# Designing a nanobody against a methyl-accepting chemotaxis protein

Target, a methyl-accepting chemotaxis protein from Pseudomonadota: MPNETIRVNLVNAINEMNKLLEVCNDENQKFEIRIKIRELFQRLDRVIVATLDSGTPEFAEAIESLKSLTAKAIEAKQSLDKVAETINKAAEAIGKVEKLVKNVVGVLAIL

Starting nanobody, numbered sequentially along its chain: DVQLQASGGGSVQAGGSLRLSCVASQNISIFFYVGWYRQVPGSQRERVALIMDDEIRYAGSVEGRFTISRDNAKNSIYLQMNNLKPEDSAVYYCRADNYFSYWGQGTQVTVSS

Folding the sequences together gives this model.
Amino acid sequence: MPNETIRVNLVNAINEMNKLLEVCNDENQKFEIRIKIRELFQRLDRVIVATLDSGTPEFAEAIESLKSLTAKAIEAKQSLDKVAETINKAAEAIGKVEKLVKNVVGVLAIL
Amino acid sequence: DVQLQASGGGSVQAGGSLRLSCVASQNISIFFYVGWYRQVPGSQRERVALIMDDEIRYAGSVEGRFTISRDNAKNSIYLQMNNLKPEDSAVYYCRADNYFSYWGQGTQVTVSS
């Protein structure tokens, strides 16, 4: 259940970032978006196999950051001057998810 | 846990060359992303060069002067820096990413006029 909650929010963020990539005009920003999408997918793979505790501040922060990213990506499709902020929010969300999965016995330590 | 150890920094005159090295404690072939970043005091860390899978990209300010490479047999990532300019002075950090982001401790590059 905690893993599904994070997974859904990651998938939502990835989907909106992909839609933003399709309308973005600046080649440097497009490349940054591609990097962030790849980083989000890598963290999604970690979330699928991690043992997560939904009662932690790290869990709540990750969910909040992913929802904020999703909302900003939707907004940026209509106002491309907000793409730079969306890239920054993606970096924040990736960091929050990484912090969440790094503190548990996870994929790399067991596999 | 992966540890990255950066080295090769130093002081050179403008027009000079340096080669930075970053040695990983584990096999670097598992990383989808390896790169070099730099930071001057008071500024955000900026990406200088990266390898993402087989794709190589450079910051515009260093393109044609810097070359990133990796040697999986030596667990090493390199940055060859040619025709150095004073604005290239910074602390240089290596990065590697798969499931987590791993950073080296940095190596100082100082380019004098």
């Amino acid at each position: 259940m905690p893993n599904e909650t994070i997974r859904v929010n990651l998938v939502n963020a990835i989907n909106e970032m992909n839609k933003l990539l399709e309308v973005c005009n600046d080649e440097n920003q497009k490349f940054e978006i591609r990097i962030k999408i790849r980083e989000l997918f890598q963290r999604l793979d970690r979330v699928i196999v991690a043992t997560l505790d939904s009662g932690t501040p790290e869990f709540a922060e990750a969910i909040e950051s992913l929802k904020s990213l999703t909302a900003k990506a939707i907004e940026a499709k209509q106002s491309l001057d907000k793409v730079a902020e969306t890239i920054n929010k993606a970096a924040e969300a990736i960091g929050k998810v990484e912090k969440l999965v790094k503190n548990v016995v996870g994929v790399l330590a067991i596999l | 846990d992966v540890q990255l150890q950066a080295s090769g920094g130093g002081s050179v005159q403008a027009g000079g060359s340096l080669r930075l090295s970053c040695v990983a404690s584990q096999n670097i072939s598992i990383f989808f992303y390896v790169g070099w970043y730099r930071q001057v005091p008071g500024s955000q860390r900026e990406r200088v060069a990266l390898i993402m899978d087989d794709e190589i990209r450079y910051a515009g300010s260093v393109e044609g002067r810097f070359t990133i490479s990796r040697d999986n047999a030596k667990n090493s990532i390199y940055l060859q820096m040619n025709n150095l300019k004073p604005e290239d002075s910074a602390v240089y950090y290596c990065r590697a990413d798969n499931y987590f982001s791993y950073w080296g401790q940095g190596t100082q590059v100082t380019v004098s006029s």

All structures and binding effects here are computed estimates that no experiment has tested.

## Design 1

Q: What do F100W and S101E do in the binder's CDR3?

A: They are predicted to be harmless but no real help, so the starting design remains the running best. F100 lies against target R46, E98, V101 and K102, whereas W100 keeps only R46 as the binder shifts. E101 trades serine's hydrogen bonds to target R43 and E98 for a salt bridge with R43. The gains and losses may roughly cancel.

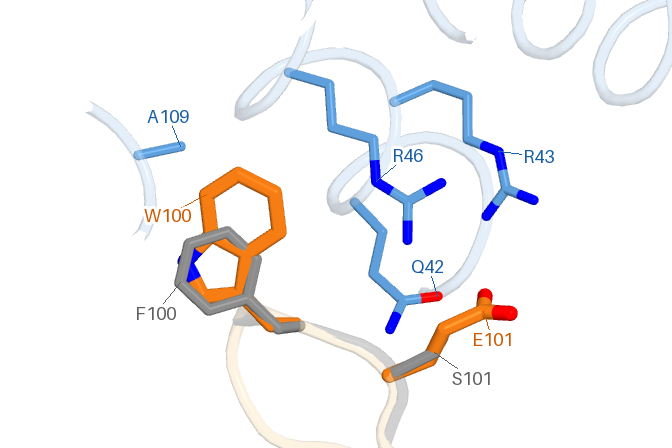
F100W and S101E near target Q42, R43 and R46, with the old binder overlaid on the new pose, old side chains gray, new ones orange and target residues blue. Dashes in these pictures mark polar contacts in a single prediction; a bond that most other predictions lack is treated as absent in the text.

## Design 2

Q: How does the binder fare with M52F in CDR2 and Y99I in CDR3?

A: Predicted affinity rises sharply, and this becomes the running best. M52 contacts only target I35, while F52 spreads across F31, R34, I35 and R38. A flat ring plausibly suits this patch of hydrophobic side chains and arginine stems. I99 keeps tyrosine's contact with target R46 and adds a backbone hydrogen bond to R43, so either substitution may contribute.

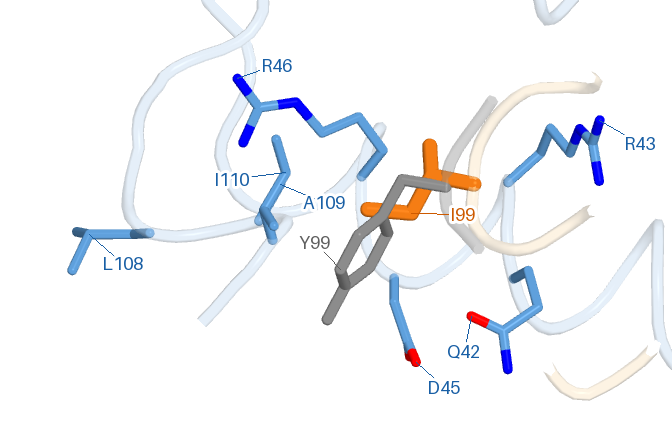
Y99I beside target Q42, R43, D45 and R46.

## Design 3

Q: What follows from D97F and I99L, both in CDR3?

A: Predicted binding is far weaker, with no reliable placement on the target. Binder D97 sits near the like-charged target E39 but forms a salt bridge with R43, which phenylalanine cannot replace. Losing that pairing may matter, though leucine's different branching could also contribute.

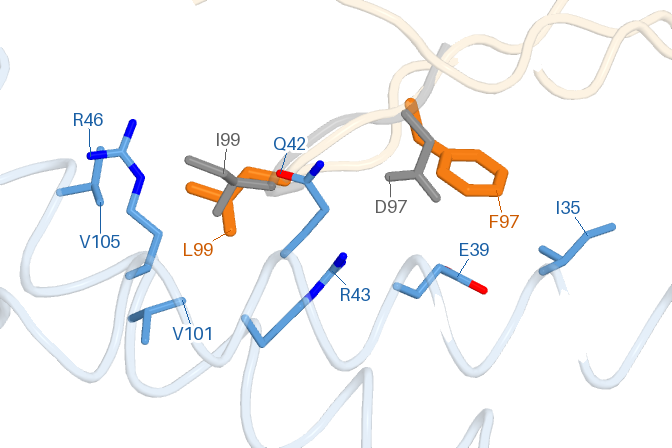
D97F and I99L with target E39, Q42, R43 and R46.

## Design 4

Q: Suppose the binder takes F52N and F100V instead?

A: The pair is predicted to be very harmful, and the complex cannot be modeled with confidence. In the running best, F52 covers the patch around target I35, and F100 rests on target E98 and K102. Small, polar asparagine and short valine probably cover too little of these surfaces.

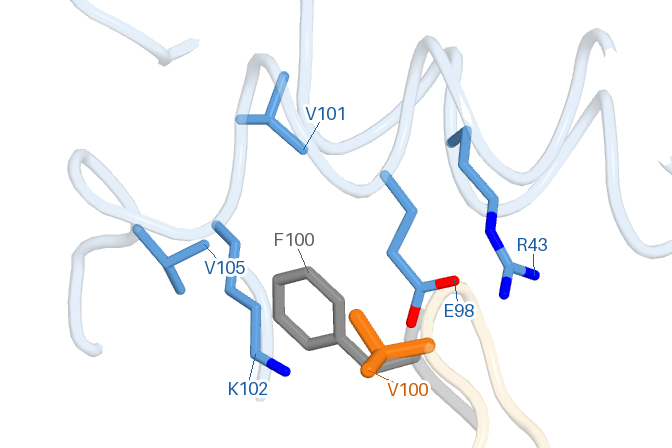
F100V overlaid on the earlier pose, near target E98, V101 and K102.

## Design 5

Q: What is the effect of F52L with S101T?

A: Predicted affinity falls steeply. L52 retains target F31 and R34 but loses I35 and R38, suggesting that greasiness alone cannot replace the ring. T101 gives up the backbone hydrogen bond to target E98 and only grazes Q42. The binder shifts, and new backbone hydrogen bonds from its N98 and I99 to target Q42 apparently fail to compensate.

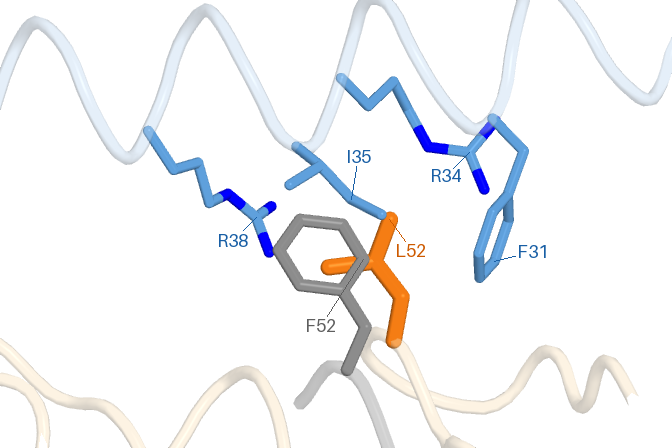
F52L among target F31, R34, I35 and R38.

## Design 6

Q: How do L50F and E55W affect the binder from CDR2?

A: They are predicted to impair binding severely, leaving its position uncertain. Binder L50 and E55 both lie against target F31, and E55 pairs with target R34. The larger rings may crowd F31, and tryptophan cannot supply the negative charge.

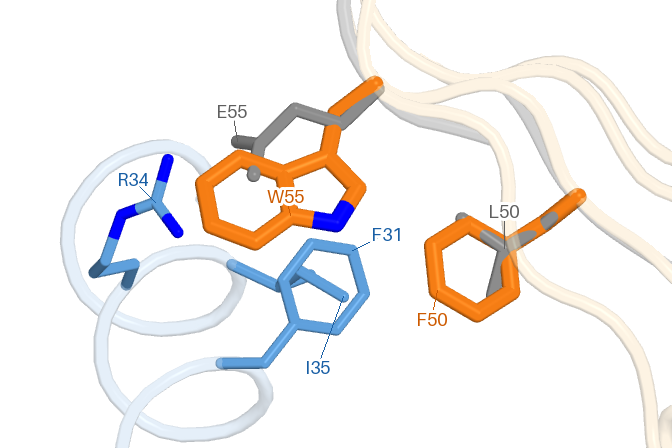
L50F and E55W overlaid on the earlier pose, near target F31, R34 and I35.

## Design 7

Q: What about F32L in CDR1 together with D53E in CDR2?

A: Predicted binding is much weaker, and no trustworthy pose emerges. Binder F32 lies across target R38, E39 and Q42, while D53 forms a salt bridge with R38. Leucine offers less surface, and glutamate keeps the charge but extends it farther. Either could upset the fit around R38.

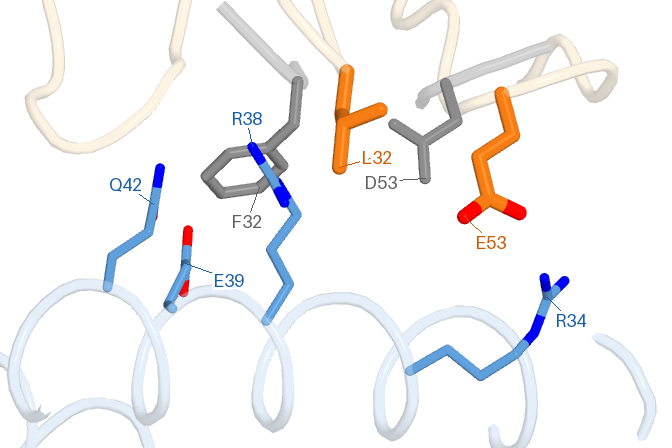
F32L and D53E with target R34, R38, E39 and Q42.

## Design 8

Q: What happens when L50D accompanies D53Q?

A: Predicted affinity drops a long way, with no convincing complex. L50D puts a charge where leucine meets the hydrophobic ring of target F31. D53Q removes the charge that pairs with target R38. Both look like chemical mismatches, although their effects cannot be separated.

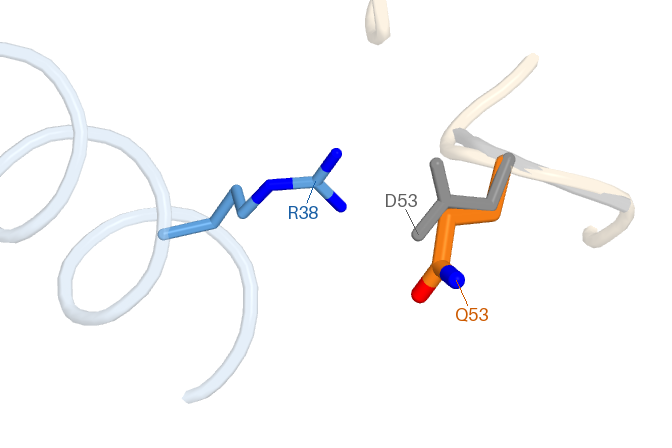
D53Q overlaid on the earlier pose, beside target R38.

## Design 9

Q: How does CDR3 respond to D97N and F100Y?

A: Together they are predicted to be highly harmful, and the model cannot settle on a placement. Asparagine resembles aspartate but cannot form its salt bridge with target R43. Tyrosine adds a hydroxyl to the ring that meets target E98 and K102. Since the larger tryptophan is tolerated in design 1, the lost charge is a reasonable, unproven suspect.

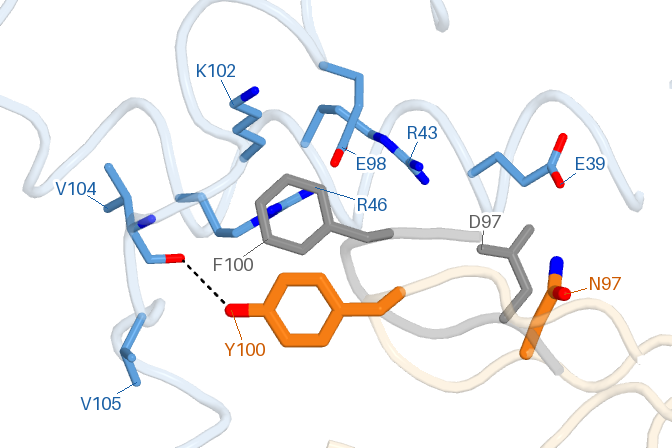
D97N and F100Y near target E39, R43, E98 and K102.

## Design 10

Q: What comes of combining L50D with R57E?

A: The combination is predicted to impair binding greatly and yields no dependable pose. Binder R57 sits near the like-charged target R34, so reversing its charge could seem attractive. However, both L50 and R57 rest on target F31, and acids probably make poor partners for that ring. L50D, shared with design 8, may mask any effect of the reversal.

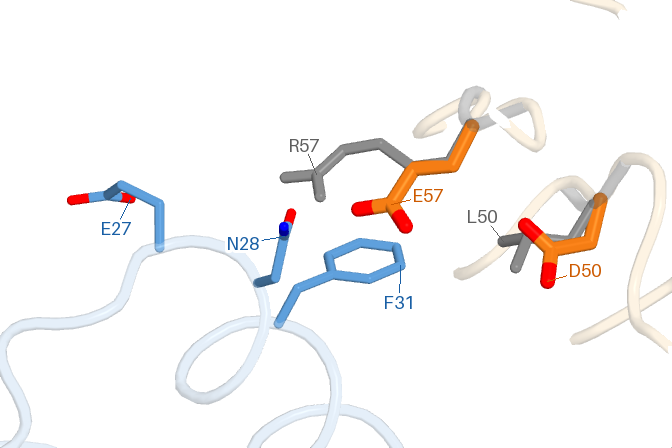
L50D and R57E overlaid on the earlier pose, near target E27, N28 and F31.

## Design 11

Q: What do S29N in CDR1 and I99Y in CDR3 bring?

A: Predicted binding is stronger, and both enter the running best. The restored Y99 keeps isoleucine's contacts with target R43 and R46, adds a backbone hydrogen bond to Q42, and lies against Q42 and D45. Binder position 29 makes no lasting target contact before or after, so tyrosine is the likelier contributor. This also suggests that M52F drives the gain in design 2.

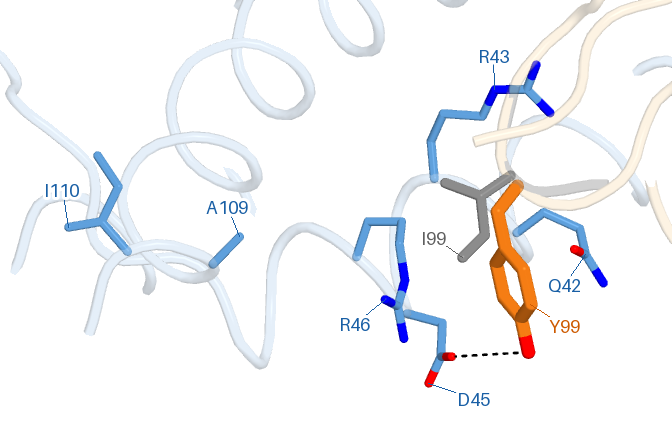
I99Y beside target Q42, R43, D45 and R46.

## Design 12

Q: How does the binder handle Y33R in CDR1 with F100I?

A: Predicted affinity falls heavily, and the binding arrangement becomes uncertain. Binder Y33 rests on target I35, and F100 now spans target R46, E98, V101 and K102. Arginine brings a charge to a hydrophobic contact near the target's own arginines, while isoleucine may be too short to stand in for F100.

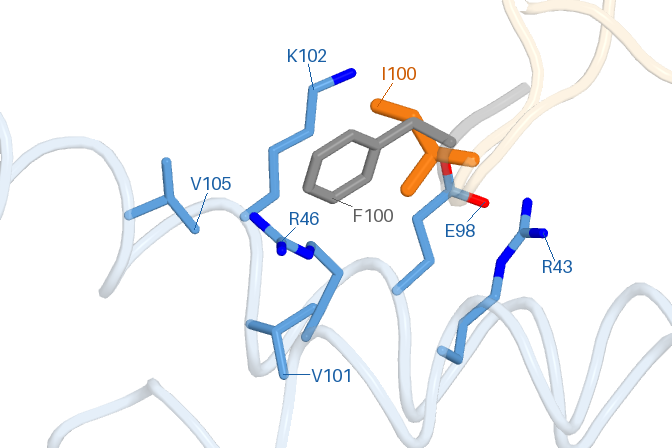
F100I overlaid on the earlier pose, near target R46, E98, V101 and K102.

## Design 13

Q: What changes with the neighboring substitutions Y99F and F100M?

A: They are predicted to be very harmful. F99 still touches target D45 and R46 and reaches L108, but loses the backbone hydrogen bonds to Q42 and R43. M100 keeps target R46 and gains V105 and a backbone bond to Q42, yet leaves E98, V101 and K102. As the pose shifts, binder D97 also loses its salt bridge with target R43, so the damage seems to spread along the loop.

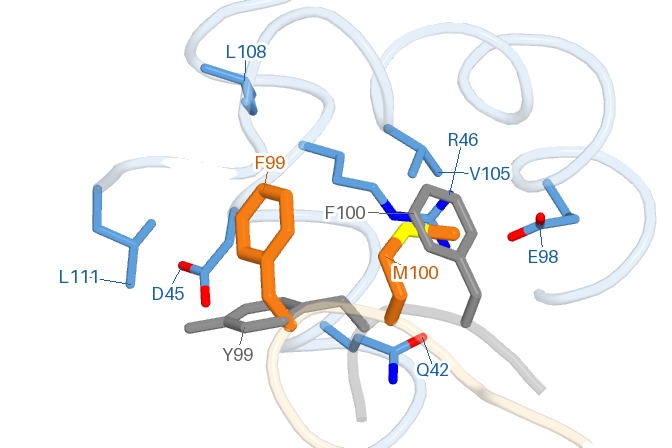
Y99F and F100M with target Q42, D45, R46, V105 and L108.

## Design 14

Q: What is the result of N98R and Y99H in CDR3?

A: The pair is predicted to improve binding and joins the running best. N98 only brushes target Q42, whereas the longer R98 hydrogen-bonds to it. H99 keeps the backbone bonds to target Q42 and R43 and the packing on D45 and R46, while adding hydrogen bonds to Q42's side chain and backbone. This richer polar network may outweigh the new proximity of binder R95 to the like-charged target R43.

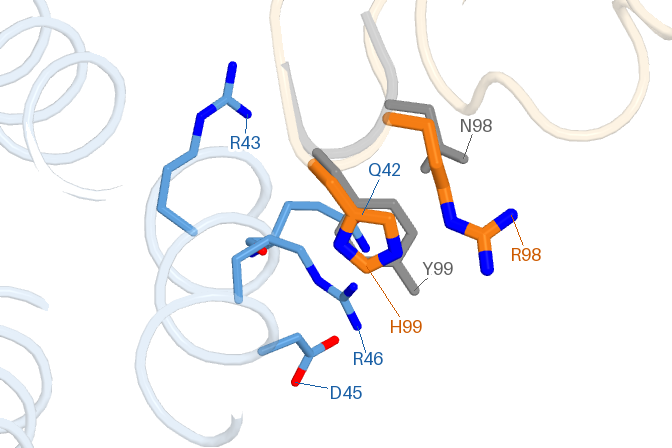
N98R and Y99H around target Q42, R43, D45 and R46.

## Design 15

Q: How do F52N and F100L perform in this background?

A: Predicted binding is far weaker, without a credible pose. As in design 4, the binder loses both the ring beside target I35 and the ring beside target K102. Leucine is larger than the valine used there, but neither it nor the added bonds to target Q42 appear able to compensate.

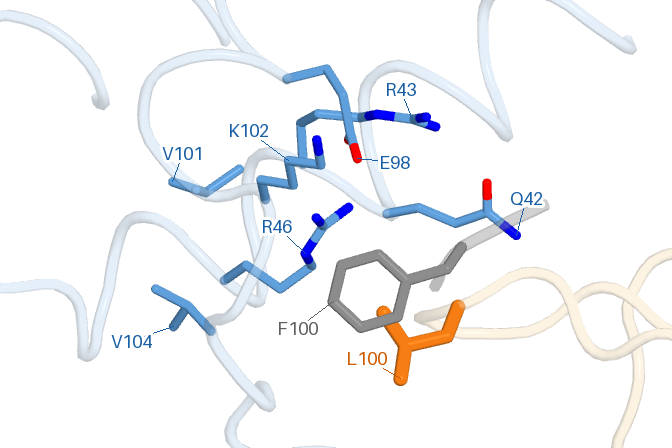
F100L near target R46, E98, V101 and K102.

## Design 16

Q: What do L50G and R57W do in CDR2?

A: Predicted affinity declines steeply. L50 and R57 both contact target F31, but neither G50 nor W57 stays in touch with the target. The binder shifts, bringing its Y33 and framework R47 onto F31, and R47 loses its salt bridge with target E32. Tryptophan's bulk apparently does not replace the leucine that glycine removes.

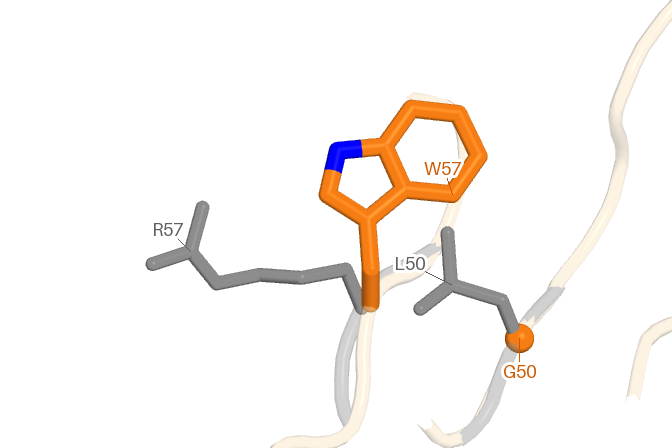
L50G and R57W, with the old binder overlaid on the new pose and no target residues drawn.

## Design 17

Q: Where do F52V and F100I leave the binder?

A: They are predicted to impair binding badly, so the running best is unchanged. V52 keeps target F31 and I35 but loses R34 and R38. I100 leaves the whole F100 patch and merely skims target Q42. Binder R98 and H99 also lose hydrogen bonds to Q42, suggesting that the rings help position their neighbors.

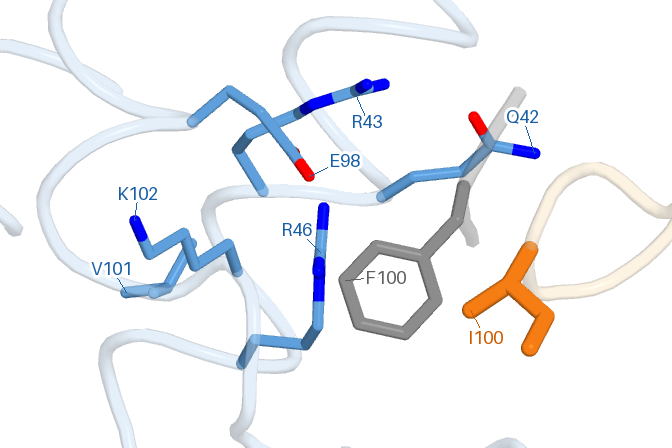
F100I with target Q42, R46, E98, V101 and K102.

## What this target wants

Design 14 is the best overall, with a confidently modeled interface and predicted binding far stronger than at the start. It carries S29N, M52F, N98R and Y99H.

Its sequence: DVQLQASGGGSVQAGGSLRLSCVASQNINIFFYVGWYRQVPGSQRERVALIFDDEIRYAGSVEGRFTISRDNAKNSIYLQMNNLKPEDSAVYYCRADRHFSYWGQGTQVTVSS

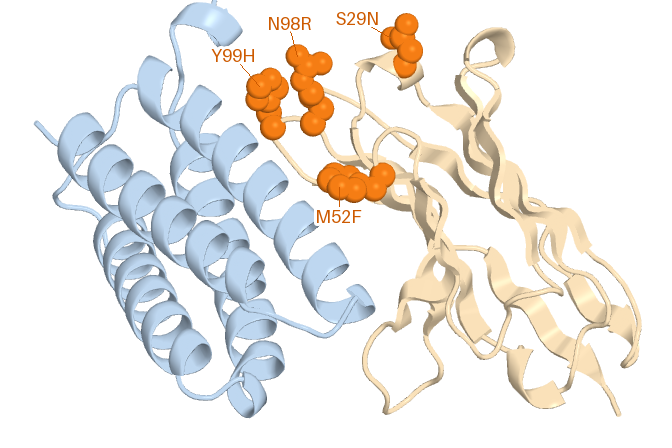
The final complex, with the target pale blue, the binder pale orange and side chains that differ from the start as orange spheres.

The predictions favor broad rings on this helical surface: binder F52 over target F31, R34, I35 and R38, and binder F100 over target R46, E98, V101 and K102. They also favor keeping the binder's F32 against target R38, E39 and Q42, its Y33 against I35, and its L50 and R57 against F31.

Around that packing, the favored design matches charges. Binder D53, E55 and D97 pair with target R38, R34 and R43, and binder R47 and R95 pair with target E32 and E39. In CDR3, the predictions favor hydrogen-bonding side chains: R98 and H99 at target Q42, and S101 at target R43.

They argue against non-aromatic residues at binder positions 52 and 100, replacing L50, and removing the acids that face the target's arginines. Because every substitution comes paired with another, these preferences for single positions remain inferences.